# Reading a nanobody interface, one mutation at a time

The starting design is a nanobody that sits against several strands and loops of its target, a TfoX N-terminal domain-containing protein from Actinomycetes.

Target: MAKRHDALAERLRTLLAGRDVREVNMFGGLSFMVDNRMLVAARRDGDLLVRIDPSRHDELLQHPGARDSIMGADRPMGPGWITVSGLHLETAEELAFWTQIGLDHHSA

Starting nanobody: QLQLVESGGGLVQAGGSLRLSCTASGSVIEMGWFRQGPGKEREFVAYIDVGDGSTYYADSVKGRFTISRDNAKNTLYLQMNSLKSEDTAVYYCAAIDLSDSDLIVWGKGTRVTVSS

Numbering runs sequentially along each chain and follows no antibody scheme. The nanobody's F34, I96 and I104 cover a hydrophobic patch formed by target V24, M26, F27 and M33. Nearby, binder D100 and D102 pair with target arginines, while binder I29, D49 and D52 meet the target loop running from M71 to R75.

All structures here are computed, and each change in binding comes from how a structure prediction model scores the interface, not from a measurement. Every mutant is made from, and compared with, the best design so far, called the template.

## 1. What does A to D at position 95 do?

Binder A95 only grazes target M26. With aspartate there, computed binding goes down, and the model cannot place the nanobody reliably. A charge is probably hard to accommodate at the edge of the hydrophobic patch.

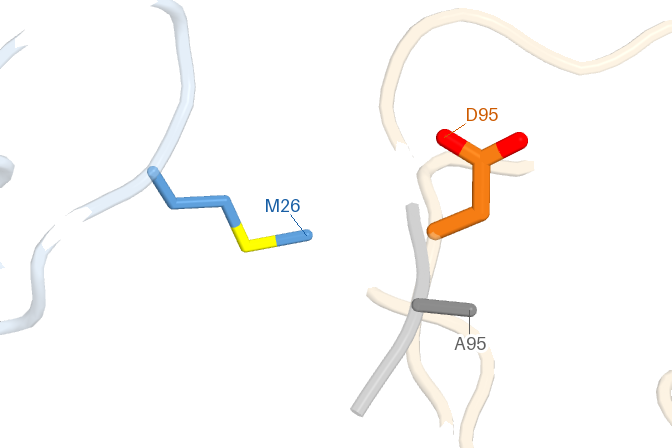
A to D at position 95, with the old side chain in gray, the new one in orange and target M26 in blue. Dashes in these pictures mark polar contacts in a single prediction; some don't hold up in repeat predictions, and the text doesn't count them.

## 2. How does I to E at position 96 fare?

Binder I96 rests against target M26 and F27. Predicted affinity is lower for the mutant. No dependable pose emerges, but glutamate is presumably a poor partner for two nonpolar side chains.

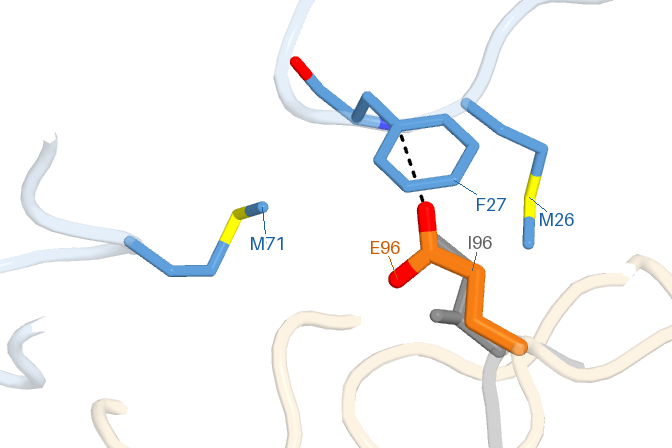
I to E at position 96, beside target M26, F27 and M71.

## 3. What about I to D at position 96?

The same isoleucine, lying on target M26 and F27, now becomes the shorter acid. Computed binding drops sharply, and the pose is again uncertain. Together, the two acids suggest that this spot needs hydrophobic cover.

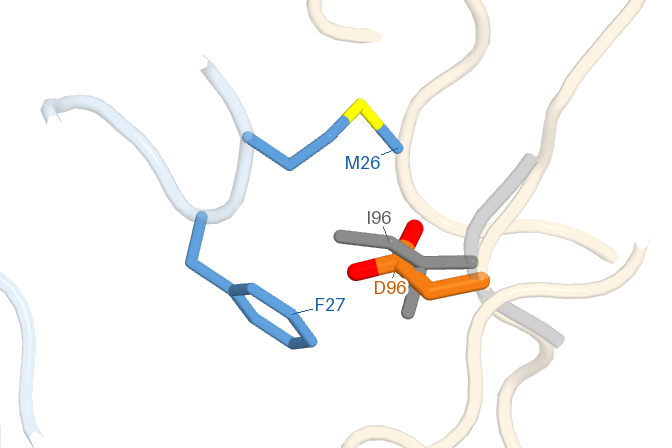
I to D at position 96, beside target M26 and F27.

## 4. What follows from I to Y at position 104?

Binder I104 nestles among target V24, M26, F27 and M33, and its backbone hydrogen-bonds to that of target N36. The mutant is far inferior by the score. Its placement is unresolved, though a rigid ring may simply be too large for this hollow.

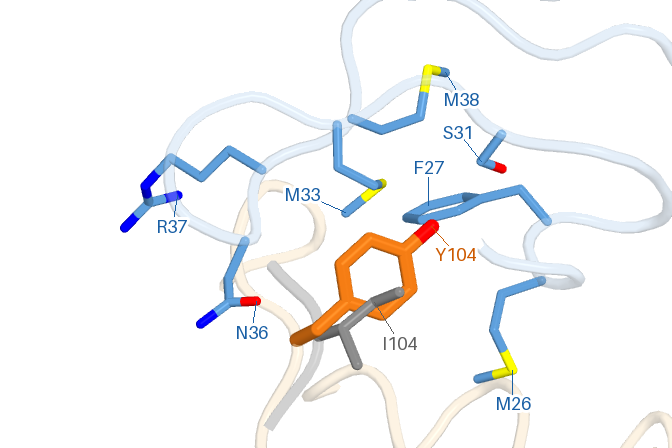
I to Y at position 104, overlaid on the template's pose, with target residues including M26, F27, M33 and N36.

## 5. Does D to L at position 102 change the prediction?

Binder D102 forms salt bridges with target R37 and R51, leans on W81 and shares a backbone hydrogen bond with M38. Leucine lowers predicted affinity and leaves no trustworthy pose. It resembles aspartate in shape, so the missing charge is the likely cause.

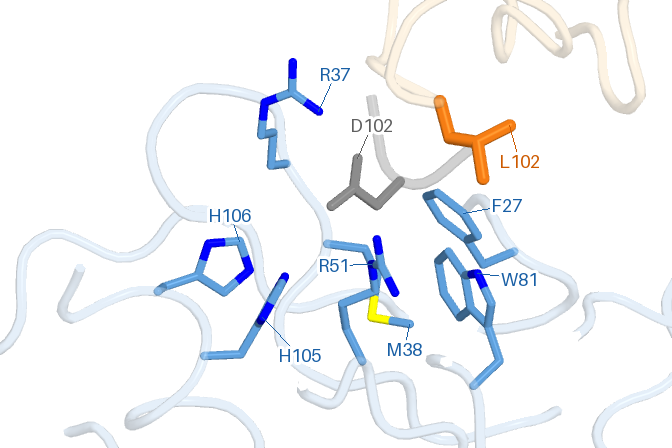
D to L at position 102, overlaid on the template's pose, with target residues including R37, M38, R51 and W81.

## 6. Where does E to F at position 30 lead?

Binder E30 lies against target M26 and F27 and hydrogen-bonds to the backbone of F27 and G28. Computed binding goes down steeply. The model settles on no clear arrangement, but phenylalanine's side chain cannot make those bonds, which may explain the loss.

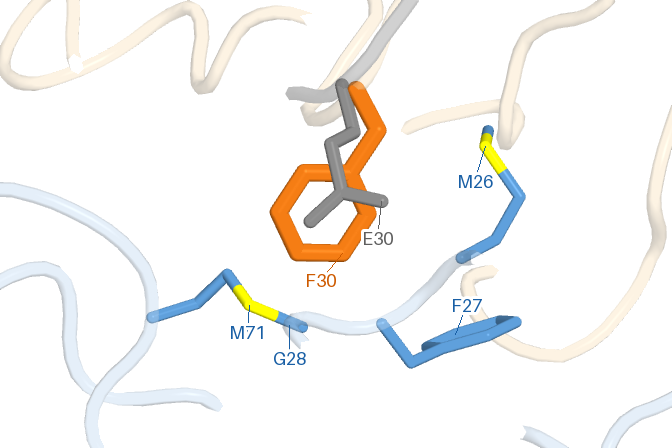
E to F at position 30, overlaid on the template's pose, near target M26, F27, G28 and M71.

## 7. What happens with L to E at position 98?

Binder L98 rests on target R75. Predicted affinity is much higher with glutamate, and this mutant becomes the template. E98 holds no consistent contact with the target in this structure, so the contacts do not explain the gain. Attraction between the acid and the nearby arginine is one possibility.

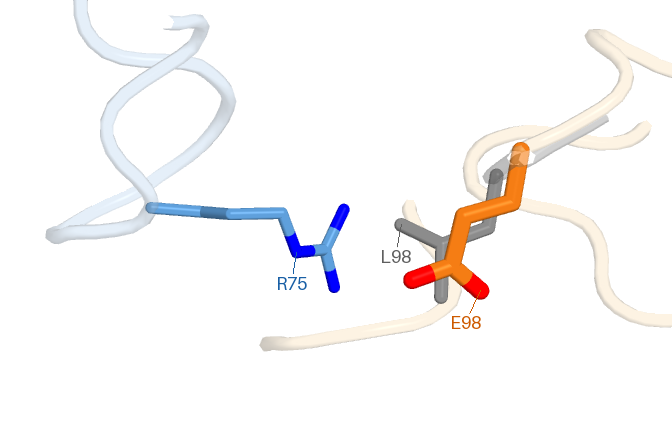
L to E at position 98, near target R75.

## 8. How does V to Q at position 50 compare?

Binder V50 just brushes target R75. By the score, the mutant is far inferior to the template. Q50 also merely brushes R75, while binder D52 loses its contact with target G72. The longer side chain may disturb the binder's own loop, though the visible change is small for so large an effect.

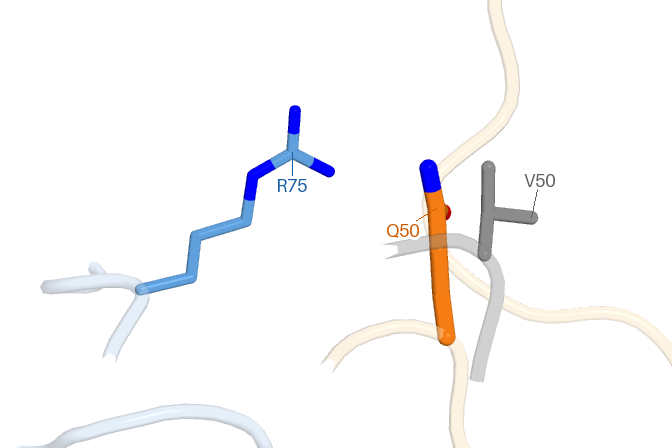
V to Q at position 50, near target R75.

## 9. What comes of D to H at position 102?

In the template, D102 still bridges target R37 and R51 beside W81. Histidine sends computed binding far down, with no reliable pose to inspect. A bulkier, mostly neutral ring probably cannot stand in for a carboxylate between two arginines.

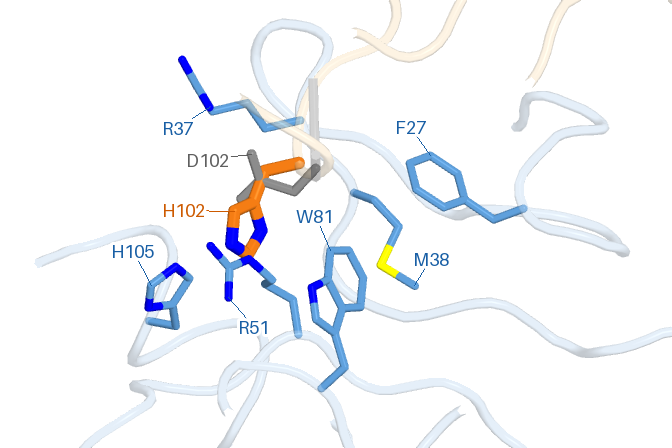
D to H at position 102, overlaid on the template's pose, with target residues including R37, M38, R51 and W81.

## 10. What is the effect of Y to L at position 47?

Binder Y47 touches target N25 and R44, hydrogen-bonding to the latter. The mutant is superior by the score and becomes the template, carrying both L47 and E98.

L47 trades the tyrosine's contacts for one with target M26, and binder I29 picks up contact with target M71. Extra hydrophobic packing seems to outweigh the lost hydrogen bond.

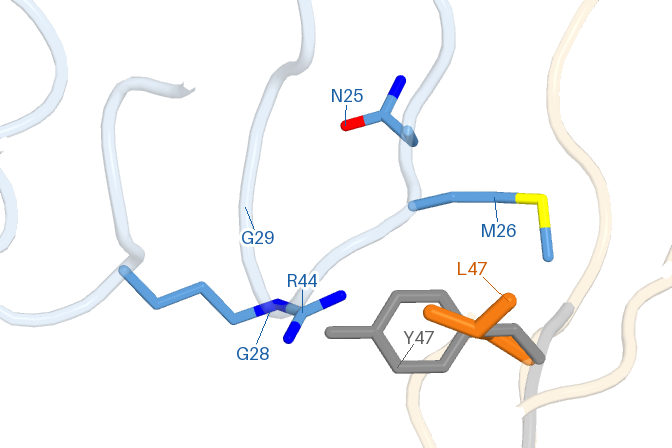
Y to L at position 47, with target N25, M26, G28, G29 and R44.

## 11. How does D to M at position 52 turn out?

Binder D52 sits against target G72 and A73 and hydrogen-bonds to the A73 backbone. Predicted affinity is lower with methionine. M52 retains only the packing against A73, suggesting that this loop is better held by a short hydrogen-bond acceptor.

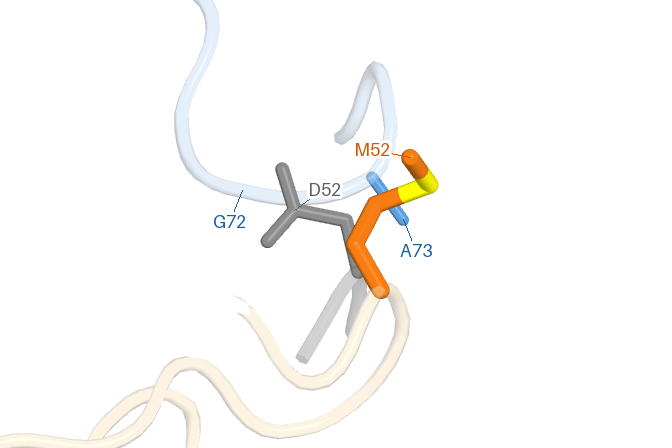
D to M at position 52, beside target G72 and A73.

## 12. And D to N at position 102?

This mutation turns the acid that pairs with target R37 and R51 into an amide of nearly the same size. Computed binding falls a long way.

N102 hydrogen-bonds to target R37, touches R51 and W81 and keeps the backbone bond to M38, but the salt bridges are gone. Binder L47 also leaves target M26, and binder D52 loses its bond to target A73. Taken with leucine and histidine, this points to negative charge as the key property here.

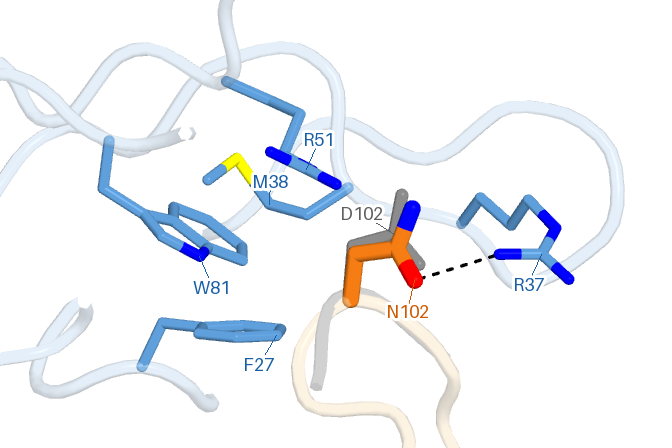
D to N at position 102, with target F27, R37, M38, R51 and W81.

## 13. What does I to L at position 104 do?

Binder I104 fills the space among target V24, M26, F27 and M33. Predicted affinity is essentially unchanged, and the template keeps isoleucine.

L104 loses target F27 but preserves the other contacts, including the backbone bond to N36, while binder L47 slips off target M26. The site apparently accepts either branched aliphatic side chain more readily than tyrosine.

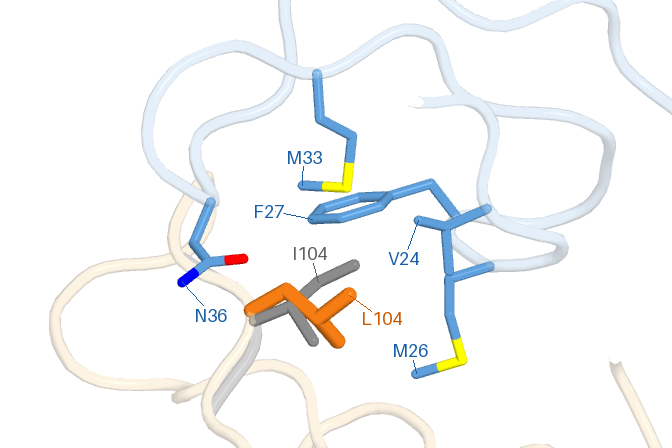
I to L at position 104, among target V24, M26, F27, M33 and N36.

## 14. How does E to M at position 30 fare?

In the current template, E30 touches target M26 and hydrogen-bonds to the F27 backbone. The mutant scores as far inferior.

M30 lies against target M71 instead. Binder D52 loses its packing on target G72 and A73, and a salt bridge that the template now has between binder E98 and target R75 disappears. Glutamate may therefore help position the neighbouring binder loops.

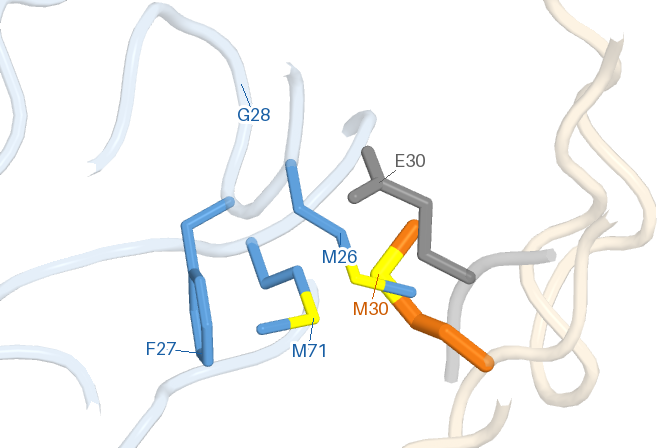
E to M at position 30, with target M26, F27, G28 and M71.

## 15. What about E to L at position 30?

Here leucine replaces the glutamate that meets target M26 and the F27 backbone. Predicted affinity is much lower, and the nanobody's placement is uncertain. As with phenylalanine and methionine, nonpolar bulk seems no substitute for hydrogen bonding to the target backbone.

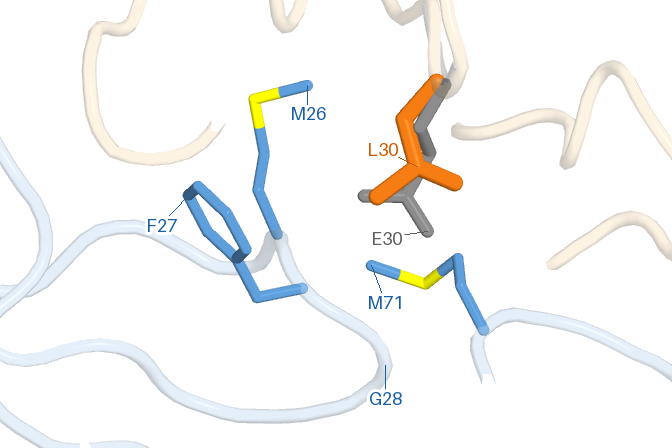
E to L at position 30, overlaid on the template's pose, near target M26, F27, G28 and M71.

## 16. Does L to N at position 103 change the prediction?

Binder L103 lies along target N36 and R37. With asparagine, computed binding goes down.

N103 keeps only the R37 contact. Binder I104 still hydrogen-bonds to target N36, but no longer backbone to backbone, and binder E30 gains a bond to the backbone of target G28. Leucine may help keep the two chains aligned around target N36.

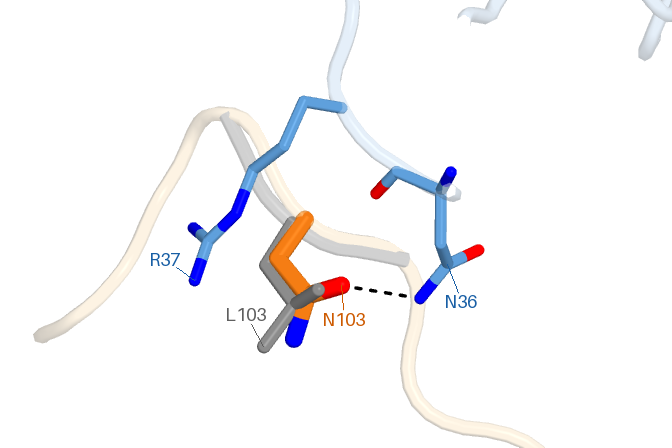
L to N at position 103, beside target N36 and R37.

## 17. What happens with E to R at position 30?

This mutation reverses the charge of the residue touching target M26 and the F27 backbone. The result is far lower predicted affinity.

The nanobody shifts, leaving R30 scarcely in reach of target M71. Binder I29 loses target M71 and R75, binder R42 and F44 form backbone bonds with target N25, and binder E41 ends up near the like-charged target E23. Arginine probably cannot take over glutamate's anchoring role as a hydrogen-bond acceptor.

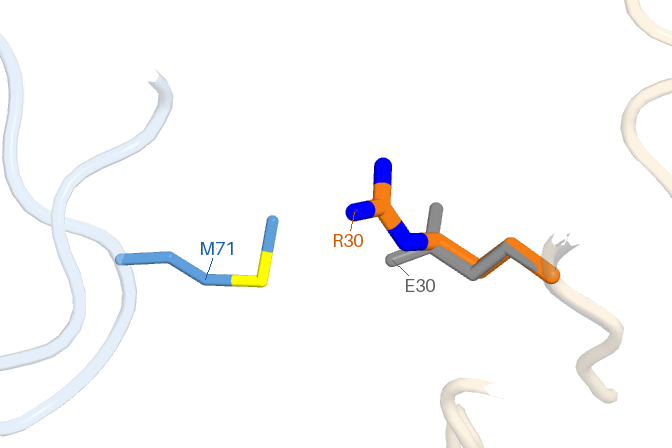
E to R at position 30, with the template overlaid on the new pose, near target M71.

## 18. Where does A to Y at position 95 lead?

The alanine that skims target M26 becomes a large aromatic residue. This mutant is inferior by the score.

Y95 still hardly reaches M26. Elsewhere the changes are mixed: binder I29 loses target M71, binder E30 and I104 gain hydrogen bonds, and binder R42 moves away from the like-charged target R22. These contacts give no clear explanation, but both mutations at position 95 fit a preference for something small.

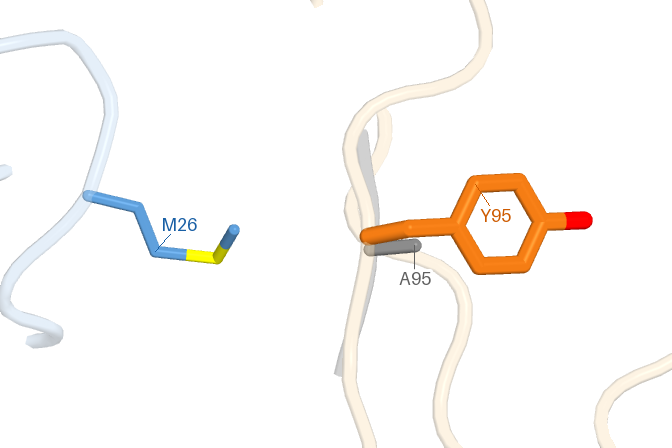
A to Y at position 95, beside target M26.

## What this target wants from a binder

The best design of the series combines L to E at position 98 with Y to L at position 47. Its predicted affinity is far higher than that of the starting design, and its interface is modelled with confidence.

Final nanobody: QLQLVESGGGLVQAGGSLRLSCTASGSVIEMGWFRQGPGKEREFVALIDVGDGSTYYADSVKGRFTISRDNAKNTLYLQMNSLKSEDTAVYYCAAIDESDSDLIVWGKGTRVTVSS

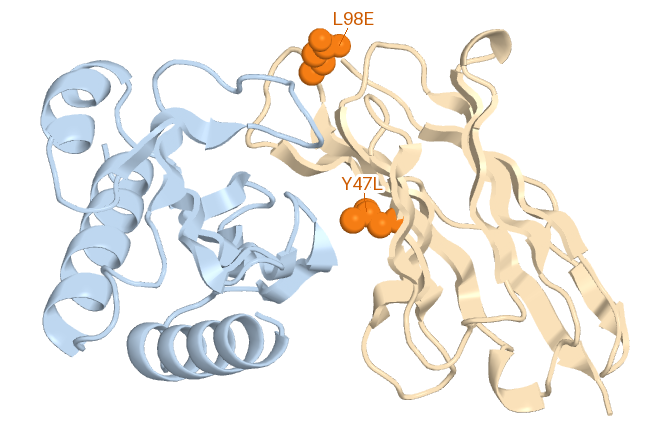
The whole final complex, with the target in pale blue, the binder in pale orange and the side chains that differ from the start, L47 and E98, as orange spheres.

The predictions favor hydrophobic cover for target V24, M26, F27 and M33. On the binder, that means F34, leucine at 47, isoleucine at 96, and isoleucine or leucine at 104, with L103 alongside on target N36 and R37.

Around that patch, they favor acids. Binder D102 pairs with target R37 and R51, binder D100 with target R37, and binder E98 with target R75. Binder E30 and D52 hydrogen-bond to the target backbone at F27 and A73, respectively.

Above all, the predictions argue against giving up the acids at binder positions 30 and 102, where every replacement tried lowers computed binding. They also disfavor acids at 95 and 96, tyrosine at 95 and 104, methionine at 52 and asparagine at 103. Glutamine at 50 is costly too, so even a residue that hardly meets the target may not be free to change.